Student: How does a helical binder grip a face of strands where greasy and aromatic side chains lie among charged ones?

Tutor: It has to cover the greasy patches without stranding a charge. Our target is a helix-hairpin-helix domain-containing protein from Bacillales. All structures and binding effects here come from computation, not measurement.

Student: The target is: MGSTPLPNIGRPAGNALNHIGITTLEEVSKLDEKTLLKIHGVGPKAVKLLKAEMDQKKLKFQNPEPLAFNPGFAVFGDLKCDNAPKRRVIRDFIIARTAVNKSQLKELITEDFEYETVNGKTVQGFEEFIDSMTTGERTISSLVIETNLSHGKAGASDSVITLNSGSRIHTADFYTFENHKKDAKLKAVKSYLLE

The starting minibinder, our first working design, is: MSKKKLKKVEKYAKELLREMKKMKLSEEFAKKLLRSIARSARKSGKNGEDFLEALADNKEDFAELFGDPKDFREFLKKS

In silico complex, binder last:
Amino acid sequence: MGSTPLPNIGRPAGNALNHIGITTLEEVSKLDEKTLLKIHGVGPKAVKLLKAEMDQKKLKFQNPEPLAFNPGFAVFGDLKCDNAPKRRVIRDFIIARTAVNKSQLKELITEDFEYETVNGKTVQGFEEFIDSMTTGERTISSLVIETNLSHGKAGASDSVITLNSGSRIHTADFYTFENHKKDAKLKAVKSYLLE
Amino acid sequence: MSKKKLKKVEKYAKELLREMKKMKLSEEFAKKLLRSIARSARKSGKNGEDFLEALADNKEDFAELFGDPKDFREFLKKS
């Protein structure tokens, strides 16, 4: 596999991609075109330039991965969950939490759901968790799910949220499912957050 | 950096490693996750680097996950 540096696509777009760890055309080709356009600082001109360079290298954008809903920001990374229902629940939870999509969260967690942050409060119960969710004044540019793992009733993920300001929030999350079944909901999440 | 801030980062690293052990992940799975966390933390600037050092200093929990703790620092740097 070759490694082709990004072409000159303008300073805002180049900086935006660099901030989320995309520095090569091969990495851009792991995204879909609509997702690129959602990244703050990446406009249609930059995407057209990337596409032209990709065509010359015989690289193509991916087909969009179907998500449970449109979060309004770019989502990419470890999104494919073929035949892995628990990894799909983890993916959808991360996206719904980031988007503050309460109705989606309601479908993913149990009534006795427990959410804990390191050195923070433990929130117990479905209603308390949902009611604790707020839409901050922060504007999300992108969400990258770097790793999404499941084993038995346990799961783990590593993700990065990039704000429109360029600030990053890294989370490592650990999941406990209610049971081993394919339709299991999340019983608990413990979140380890670095800003 | 104050000693209070370093102690908080060390506690965080210990809690993370214990959670990985509690999940009973295979060694390969735990290494993959930790490499991902290390890569992402490195992108987070100085706080990320402090966190990586705290992870590297937690020999006991690392040894239970991966064996020889002295190889751990090289493991993190390769990520």

Every substitution is in the binder, and the residues it touches are the target's. Take Lys11→Gln, Tyr12→Ala, Ile37→Val and Phe51→Met. Lys11 grazes Asn119, Tyr12 lies against Val118 and Tyr192 through Leu194, Ile37 meets Asp158, His170 and Ala172, and Phe51 touches Leu194. Does this mutant outperform the working design?

Tutor: No, it is predicted to underperform, with no reliable pose. Shrinking several packing side chains probably leaves hollows.

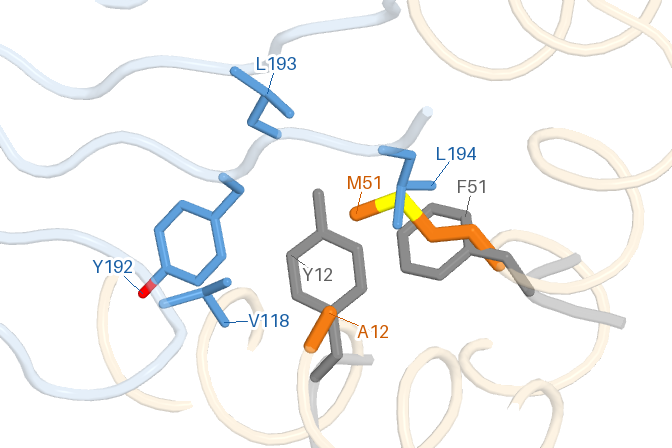
Tyr12→Ala and Phe51→Met near Val118, Tyr192, Leu193 and Leu194, with old side chains gray, new ones orange and target residues blue. In every panel, a dashed line is a polar contact in that particular model; the text follows the consensus of the predictions, so the two can differ.

Student: Do Glu15→Leu, Leu16→Gln, Glu19→Asp and Lys22→Met make binding less effective? The first three touch Tyr192, Leu16 and Glu19 also meet Phe174, and Lys190 pairs with Glu19 while lying near Lys22.

Tutor: Yes, less effective in the prediction, and the placement is uncertain. Polar glutamine may suit those aromatic rings poorly.

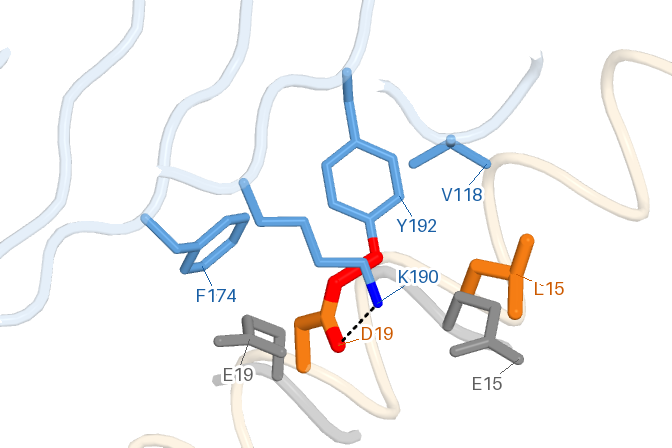
Glu19→Asp and Glu15→Leu near Phe174, Lys190 and Tyr192.

Student: What's the verdict on Met23→Glu, Phe29→Arg, Lys32→Glu and Leu33→Ile? Met23 covers Ala154, Gly155 and Phe174; Phe29 and Lys32 touch Leu149; Leu33 meets Ala156 and Phe174.

Tutor: Unfavourable, with weaker predicted binding and no dependable pose. Charges at 23 and 29 would be costly to bury against nonpolar partners.

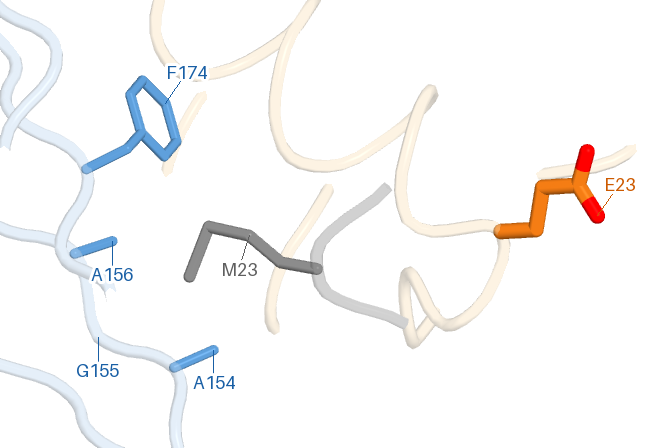
Met23→Glu, laid onto the earlier pose, near Ala154, Gly155 and Phe174.

Student: Lys32 rests on Leu149, while Ser40 hydrogen-bonds to Asp158 beside His170. Do Lys32→Phe and Ser40→Gln strengthen or weaken the complex?

Tutor: They are predicted to weaken it. No convincing arrangement emerges; perhaps glutamine crowds the serine's spot.

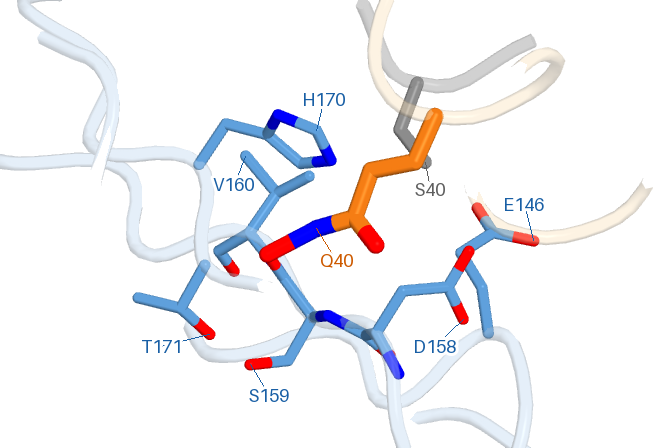
Ser40→Gln near Glu146, Asp158 and His170.

Student: Do Glu19→Met, Lys24→Asn, Ser36→His and Ile37→His improve binding, or are they a liability? Glu19 pairs with Lys190, Lys24 has no steady partner, Ser36 hydrogen-bonds to Thr147 and Asp158, and Ile37 adjoins Asp158.

Tutor: A predicted liability, again without a trustworthy pose. The histidines may be too bulky there.

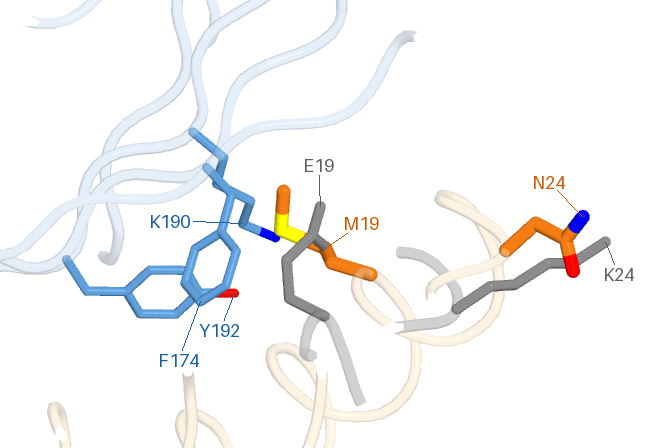
Glu19→Met and Lys24→Asn, with Phe174, Lys190 and Tyr192.

Student: Does a mutant with Glu15→Asn, Met23→Leu, Phe29→Met and Lys43→Arg outperform the working design? The old residues touch Tyr192, the Ala154–Phe174 patch, Leu149 and Glu146, respectively.

Tutor: Yes, it is predicted to, and becomes the working design. Leu23 and Met29 keep their predecessors' partners, while Asn15 and Arg43 only brush the target. A better nonpolar fit is possible, but the contacts don't explain the gain.

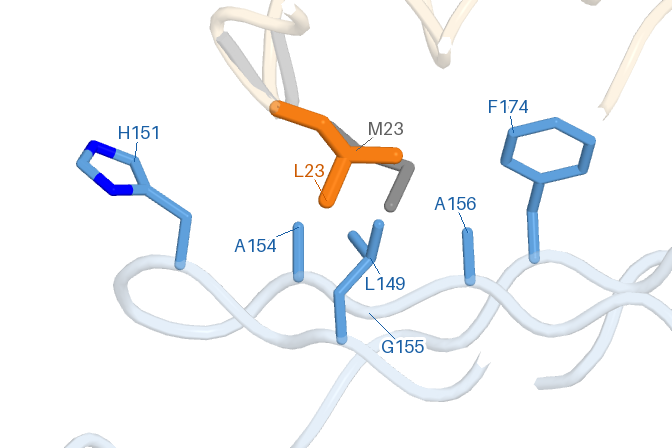
Met23→Leu near Ala154, Gly155 and Phe174, with the old binder laid onto the new pose.

Student: Do Leu23→Phe, Leu33→Ile and Arg43→Lys make it less effective? Leu23 covers that same patch, Leu33 now touches Thr147, and Arg43 grazes Arg168.

Tutor: Yes, predicted binding is far poorer, with no settled pose. The ring or isoleucine's branch may fit badly.

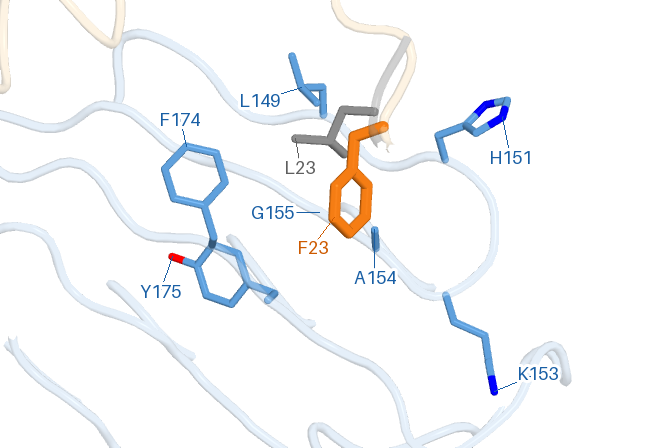
Leu23→Phe, laid onto the earlier pose, near Ala154, Gly155 and Phe174.

Student: What's the verdict on Leu16→Ile, Lys32→Glu and Ser44→Asp? Leu16 lies on Phe174 and Tyr192, Lys32 skims Thr147, and Ser44 skims Leu194.

Tutor: Favourable: predicted binding improves greatly, and all three carry forward. Ile16 sits on Ala172 and Phe174, and Glu32 makes little contact. Asp44 forms a salt bridge with Arg168 and a hydrogen bond with His170, a plausible source of the gain, though it isn't isolated.

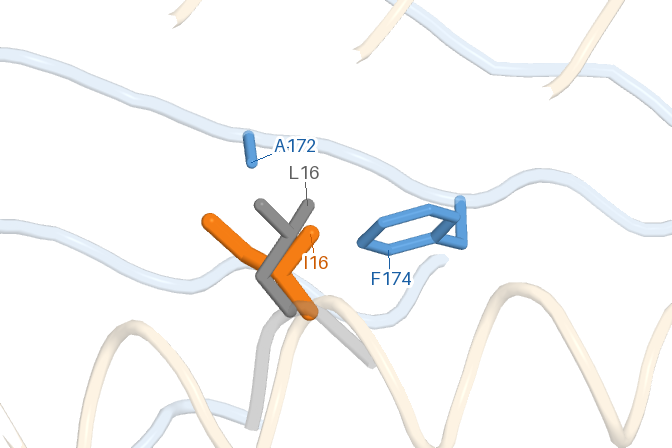
Leu16→Ile near Ala172 and Phe174, with the old binder laid onto the new pose.

Student: Do Asn15→Val, Leu23→Arg, Arg43→Ser and Asp44→Tyr strengthen or weaken the complex? Asn15 touches Tyr192, Leu23 meets Ala154 and Phe174, and Arg43 and Asp44 now pair with Glu146 and Arg168, respectively.

Tutor: They weaken it sharply in the prediction. Tyr44 spreads over Arg168, His170 and Leu194, and Arg23 hydrogen-bonds to Thr176, but those additions apparently cannot repay losing both salt bridges and putting charge against Phe174.

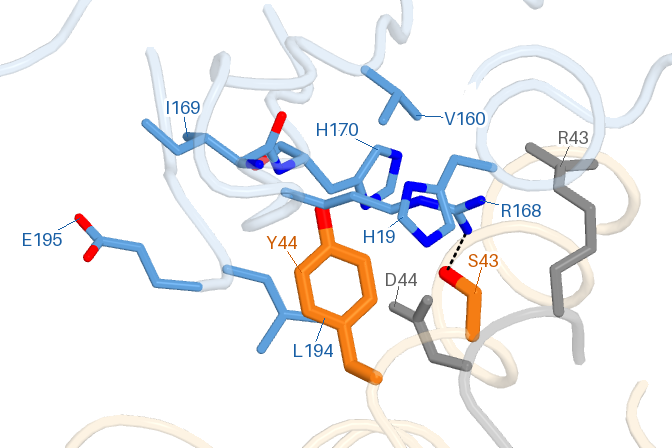
Asp44→Tyr and Arg43→Ser near Arg168, His170 and Leu194.

Student: Tyr12 nestles against Ala172 and Tyr192 through Leu194, while Ala41 has no lasting contact. Are Tyr12→Phe and Ala41→Leu an improvement or a liability?

Tutor: A large predicted improvement, and both join the working design. Phe12 keeps the same partners, and Leu41 reaches His170 and Leu194. Filling that space may help, as may shedding a hydroxyl in greasy surroundings.

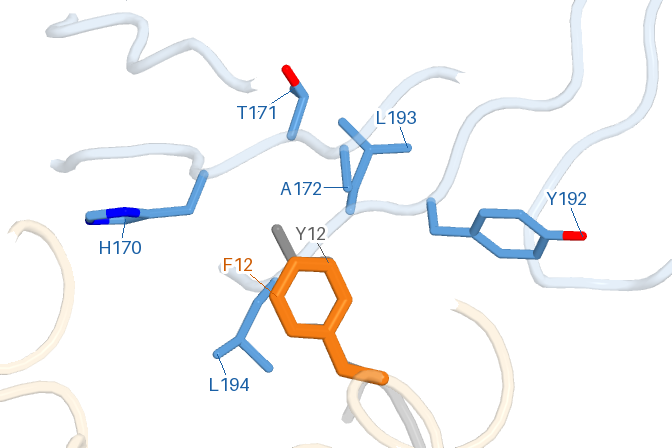
Tyr12→Phe near Ala172, Tyr192, Leu193 and Leu194.

Student: Does the Lys8→Arg, Leu25→Ile mutant outperform it? Lys8 brushes Leu194, and Leu25 brushes Ala154 and Ala156.

Tutor: No, they are predicted to perform alike, so neither substitution stays. Arg8 only grazes the target and Ile25 loses touch, suggesting peripheral positions.

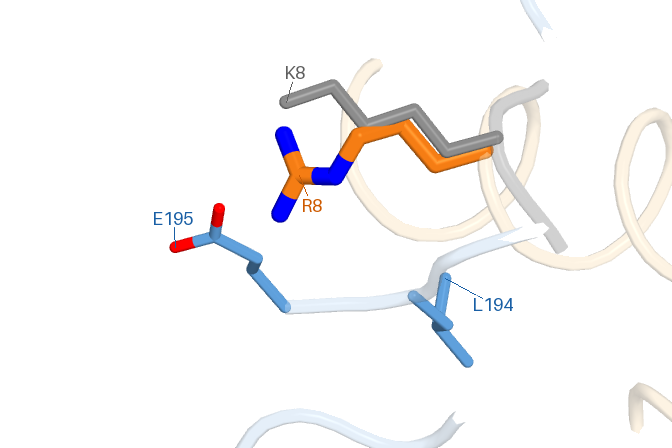
Lys8→Arg near Leu194 and Glu195.

Student: Do Phe12→Tyr, Ile16→Val, Leu33→Lys and Arg43→Asn make binding less effective? Phe12 and Ile16 share Ala172, Leu33 rests on Ser157, Asp158 and Phe174, and Arg43 pairs with Glu146.

Tutor: Yes, less effective by prediction. Lys33 gains a salt bridge to Asp158 but leaves Phe174, Val16 hardly reaches its partners, and Asn43 gives up Glu146. Thinner nonpolar packing probably contributes.

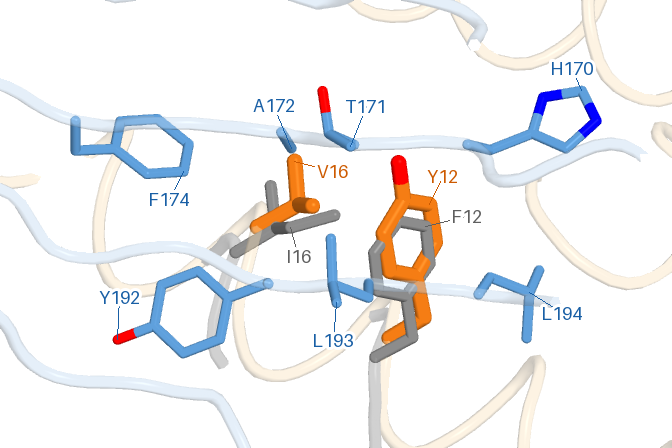
Phe12→Tyr and Ile16→Val near Ala172, Phe174 and Tyr192.

Student: What's the verdict on Lys8→Arg, Glu19→Ala and Asn47→Val? Lys8 grazes Leu194, Asn47 has no regular partner, and Glu19 bonds with Lys190 and Tyr192 beside Phe174.

Tutor: Neutral: predicted binding is unchanged, so we keep the working design. Ala19 still touches Phe174 and Tyr192, and the salt bridge to Lys190 looks dispensable.

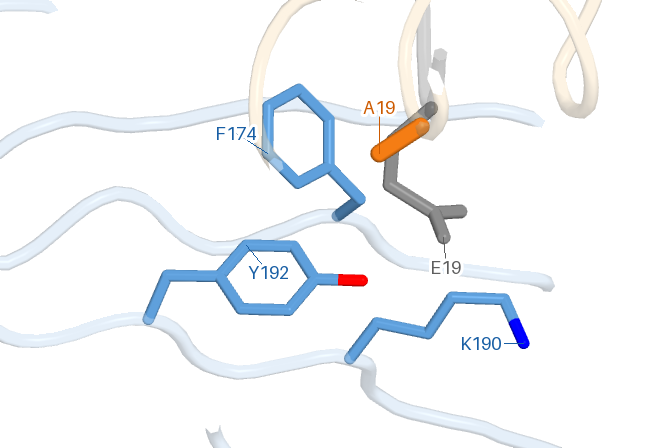
Glu19→Ala near Phe174, Lys190 and Tyr192.

Student: Ser40 now hydrogen-bonds to His170, and Lys46 to the backbone of Arg168 and Glu195. Do Ser40→Tyr and Lys46→Phe strengthen or weaken the complex?

Tutor: The modelled complex weakens. Phe46 finds Leu194, and Tyr40 reaches Val144, Val160 and Glu146, but the binder's Arg43 loses its bridge to Glu146. The tyrosine may be displacing it.

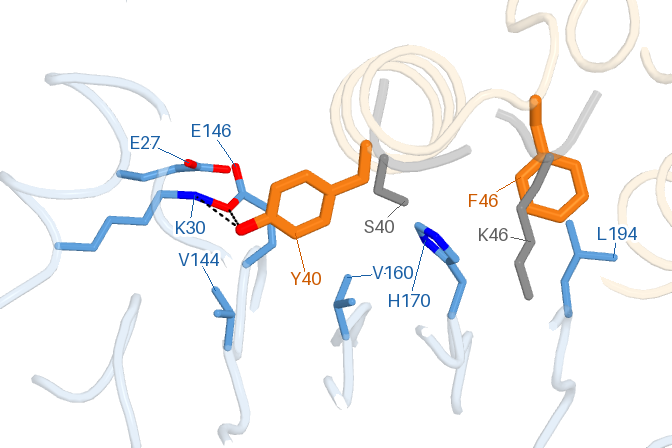
Ser40→Tyr and Lys46→Phe near Val144, Glu146, Val160 and Leu194.

Student: Do Phe12→Leu, Leu23→Ala and Leu41→Val improve binding, or are they a liability? Phe12 spans Ala172 to Leu194, Leu23 covers Ala154 and Phe174, and Leu41 meets His170 and Leu194.

Tutor: A severe predicted liability. Leu12 loses Ala172 and Leu193, Ala23 loses Ala154, and Val41 loses Leu194. All remain nonpolar, so size seems to matter.

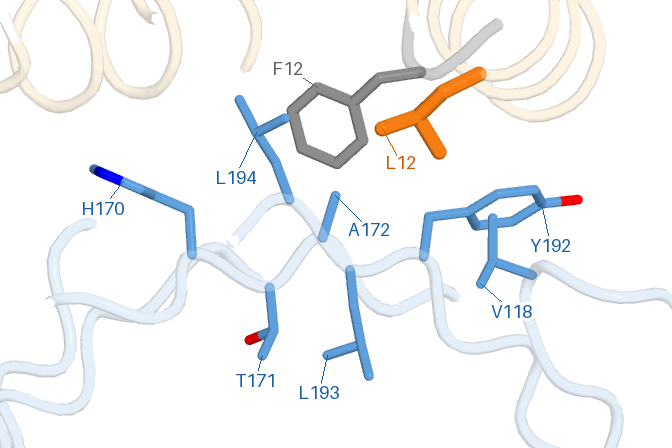
Phe12→Leu near Val118, Ala172, Tyr192 and Leu194.

Student: Does a mutant with Lys11→Asp, Arg18→Val and Lys46→Thr outperform the working design? Lys11 skims Val118, Arg18 hydrogen-bonds to Tyr192, and Lys46 bonds to the target's backbone.

Tutor: No, the predictions are alike, and we leave these behind. None of the new residues holds a contact, so those hydrogen bonds probably add little.

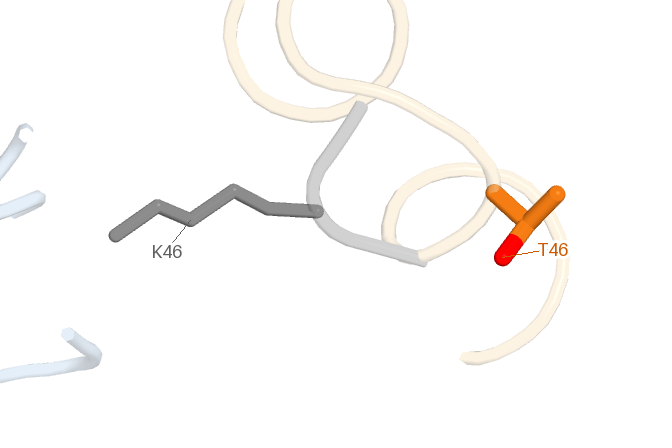
Lys46→Thr, with the old binder laid onto the new pose and no target residue close enough to draw.

Student: Do Glu19→Leu and Leu23→Met make binding less effective? Both old residues touch Phe174; Glu19 also meets Lys190 and Tyr192, and Leu23 meets Ala154.

Tutor: Yes, it is expected to be less effective. Leu19 loses Tyr192 and Met23 loses Ala154. Since alanine is tolerated at 19, poorer packing is a likelier cause than the missing charge.

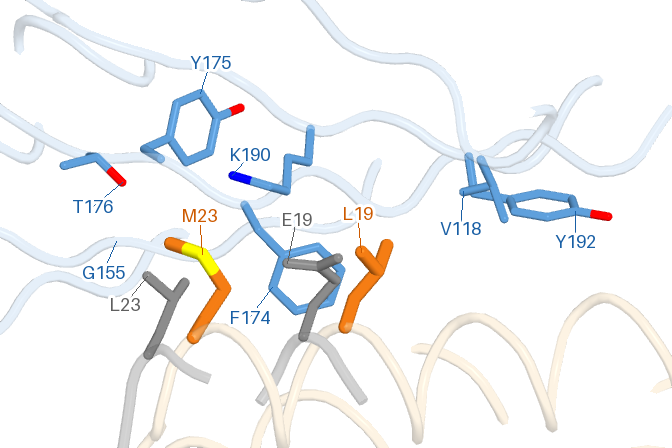
Glu19→Leu and Leu23→Met near Phe174, Lys190 and Tyr192.

Student: What's the verdict on Met29→Ile and Lys46→Arg? Met29 lies along Leu149, Ser150 and His151, and Lys46 has its backbone bonds.

Tutor: Neutral, with predicted binding unchanged, so neither is kept. Ile29 retains Leu149 and His151, apparently enough, while Arg46 has no steady contact.

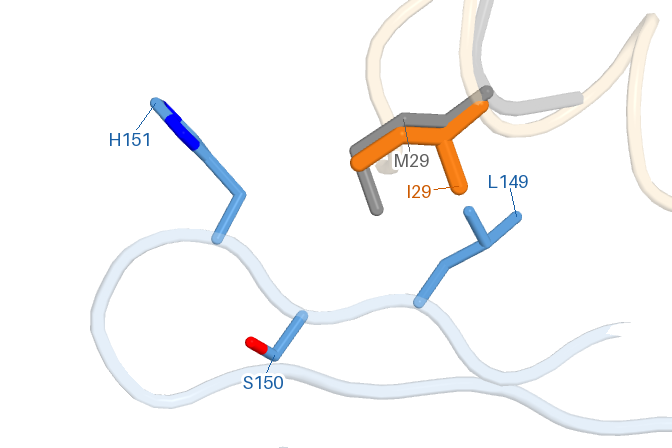
Met29→Ile near Leu149, Ser150 and His151.

Student: Which design is best overall?

Tutor: The working design that gained Phe12 and Leu41, predicted to bind far better than the start: MSKKKLKKVEKFAKNILREMKKLKLSEEMAKELLRSIARSLRRDGKNGEDFLEALADNKEDFAELFGDPKDFREFLKKS

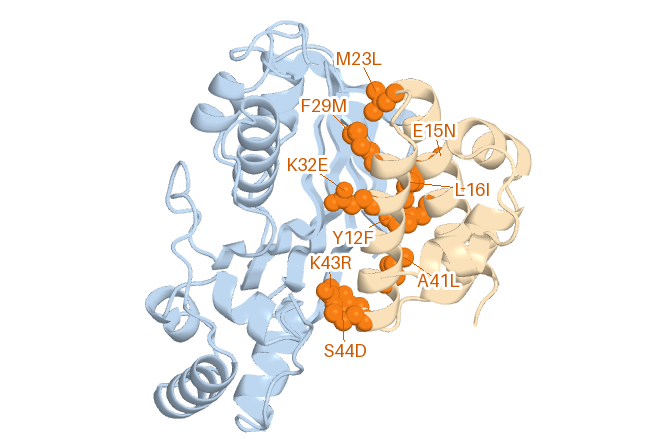
The final complex, target pale blue and binder pale orange, with side chains that differ from the start as orange spheres.

Student: So what does this target want?

Tutor: The predictions favour full-sized nonpolar side chains: binder Phe12 and Leu41 around the target's Leu194, Ile16, Leu23 and Leu33 around its Phe174, and methionine or isoleucine at 29 against its Leu149. They also favour small polar serines at binder positions 36 and 40, with Arg43 facing the target's Glu146 and Asp44 its Arg168. Binder positions 8, 11, 18 and 46 look more forgiving.

Because the substitutions come in groups, individual roles remain inferences. Still, the predictions argue against shrinking the nonpolar core, putting charge at 23, 29 or 33, and adding bulk at 36 or 40.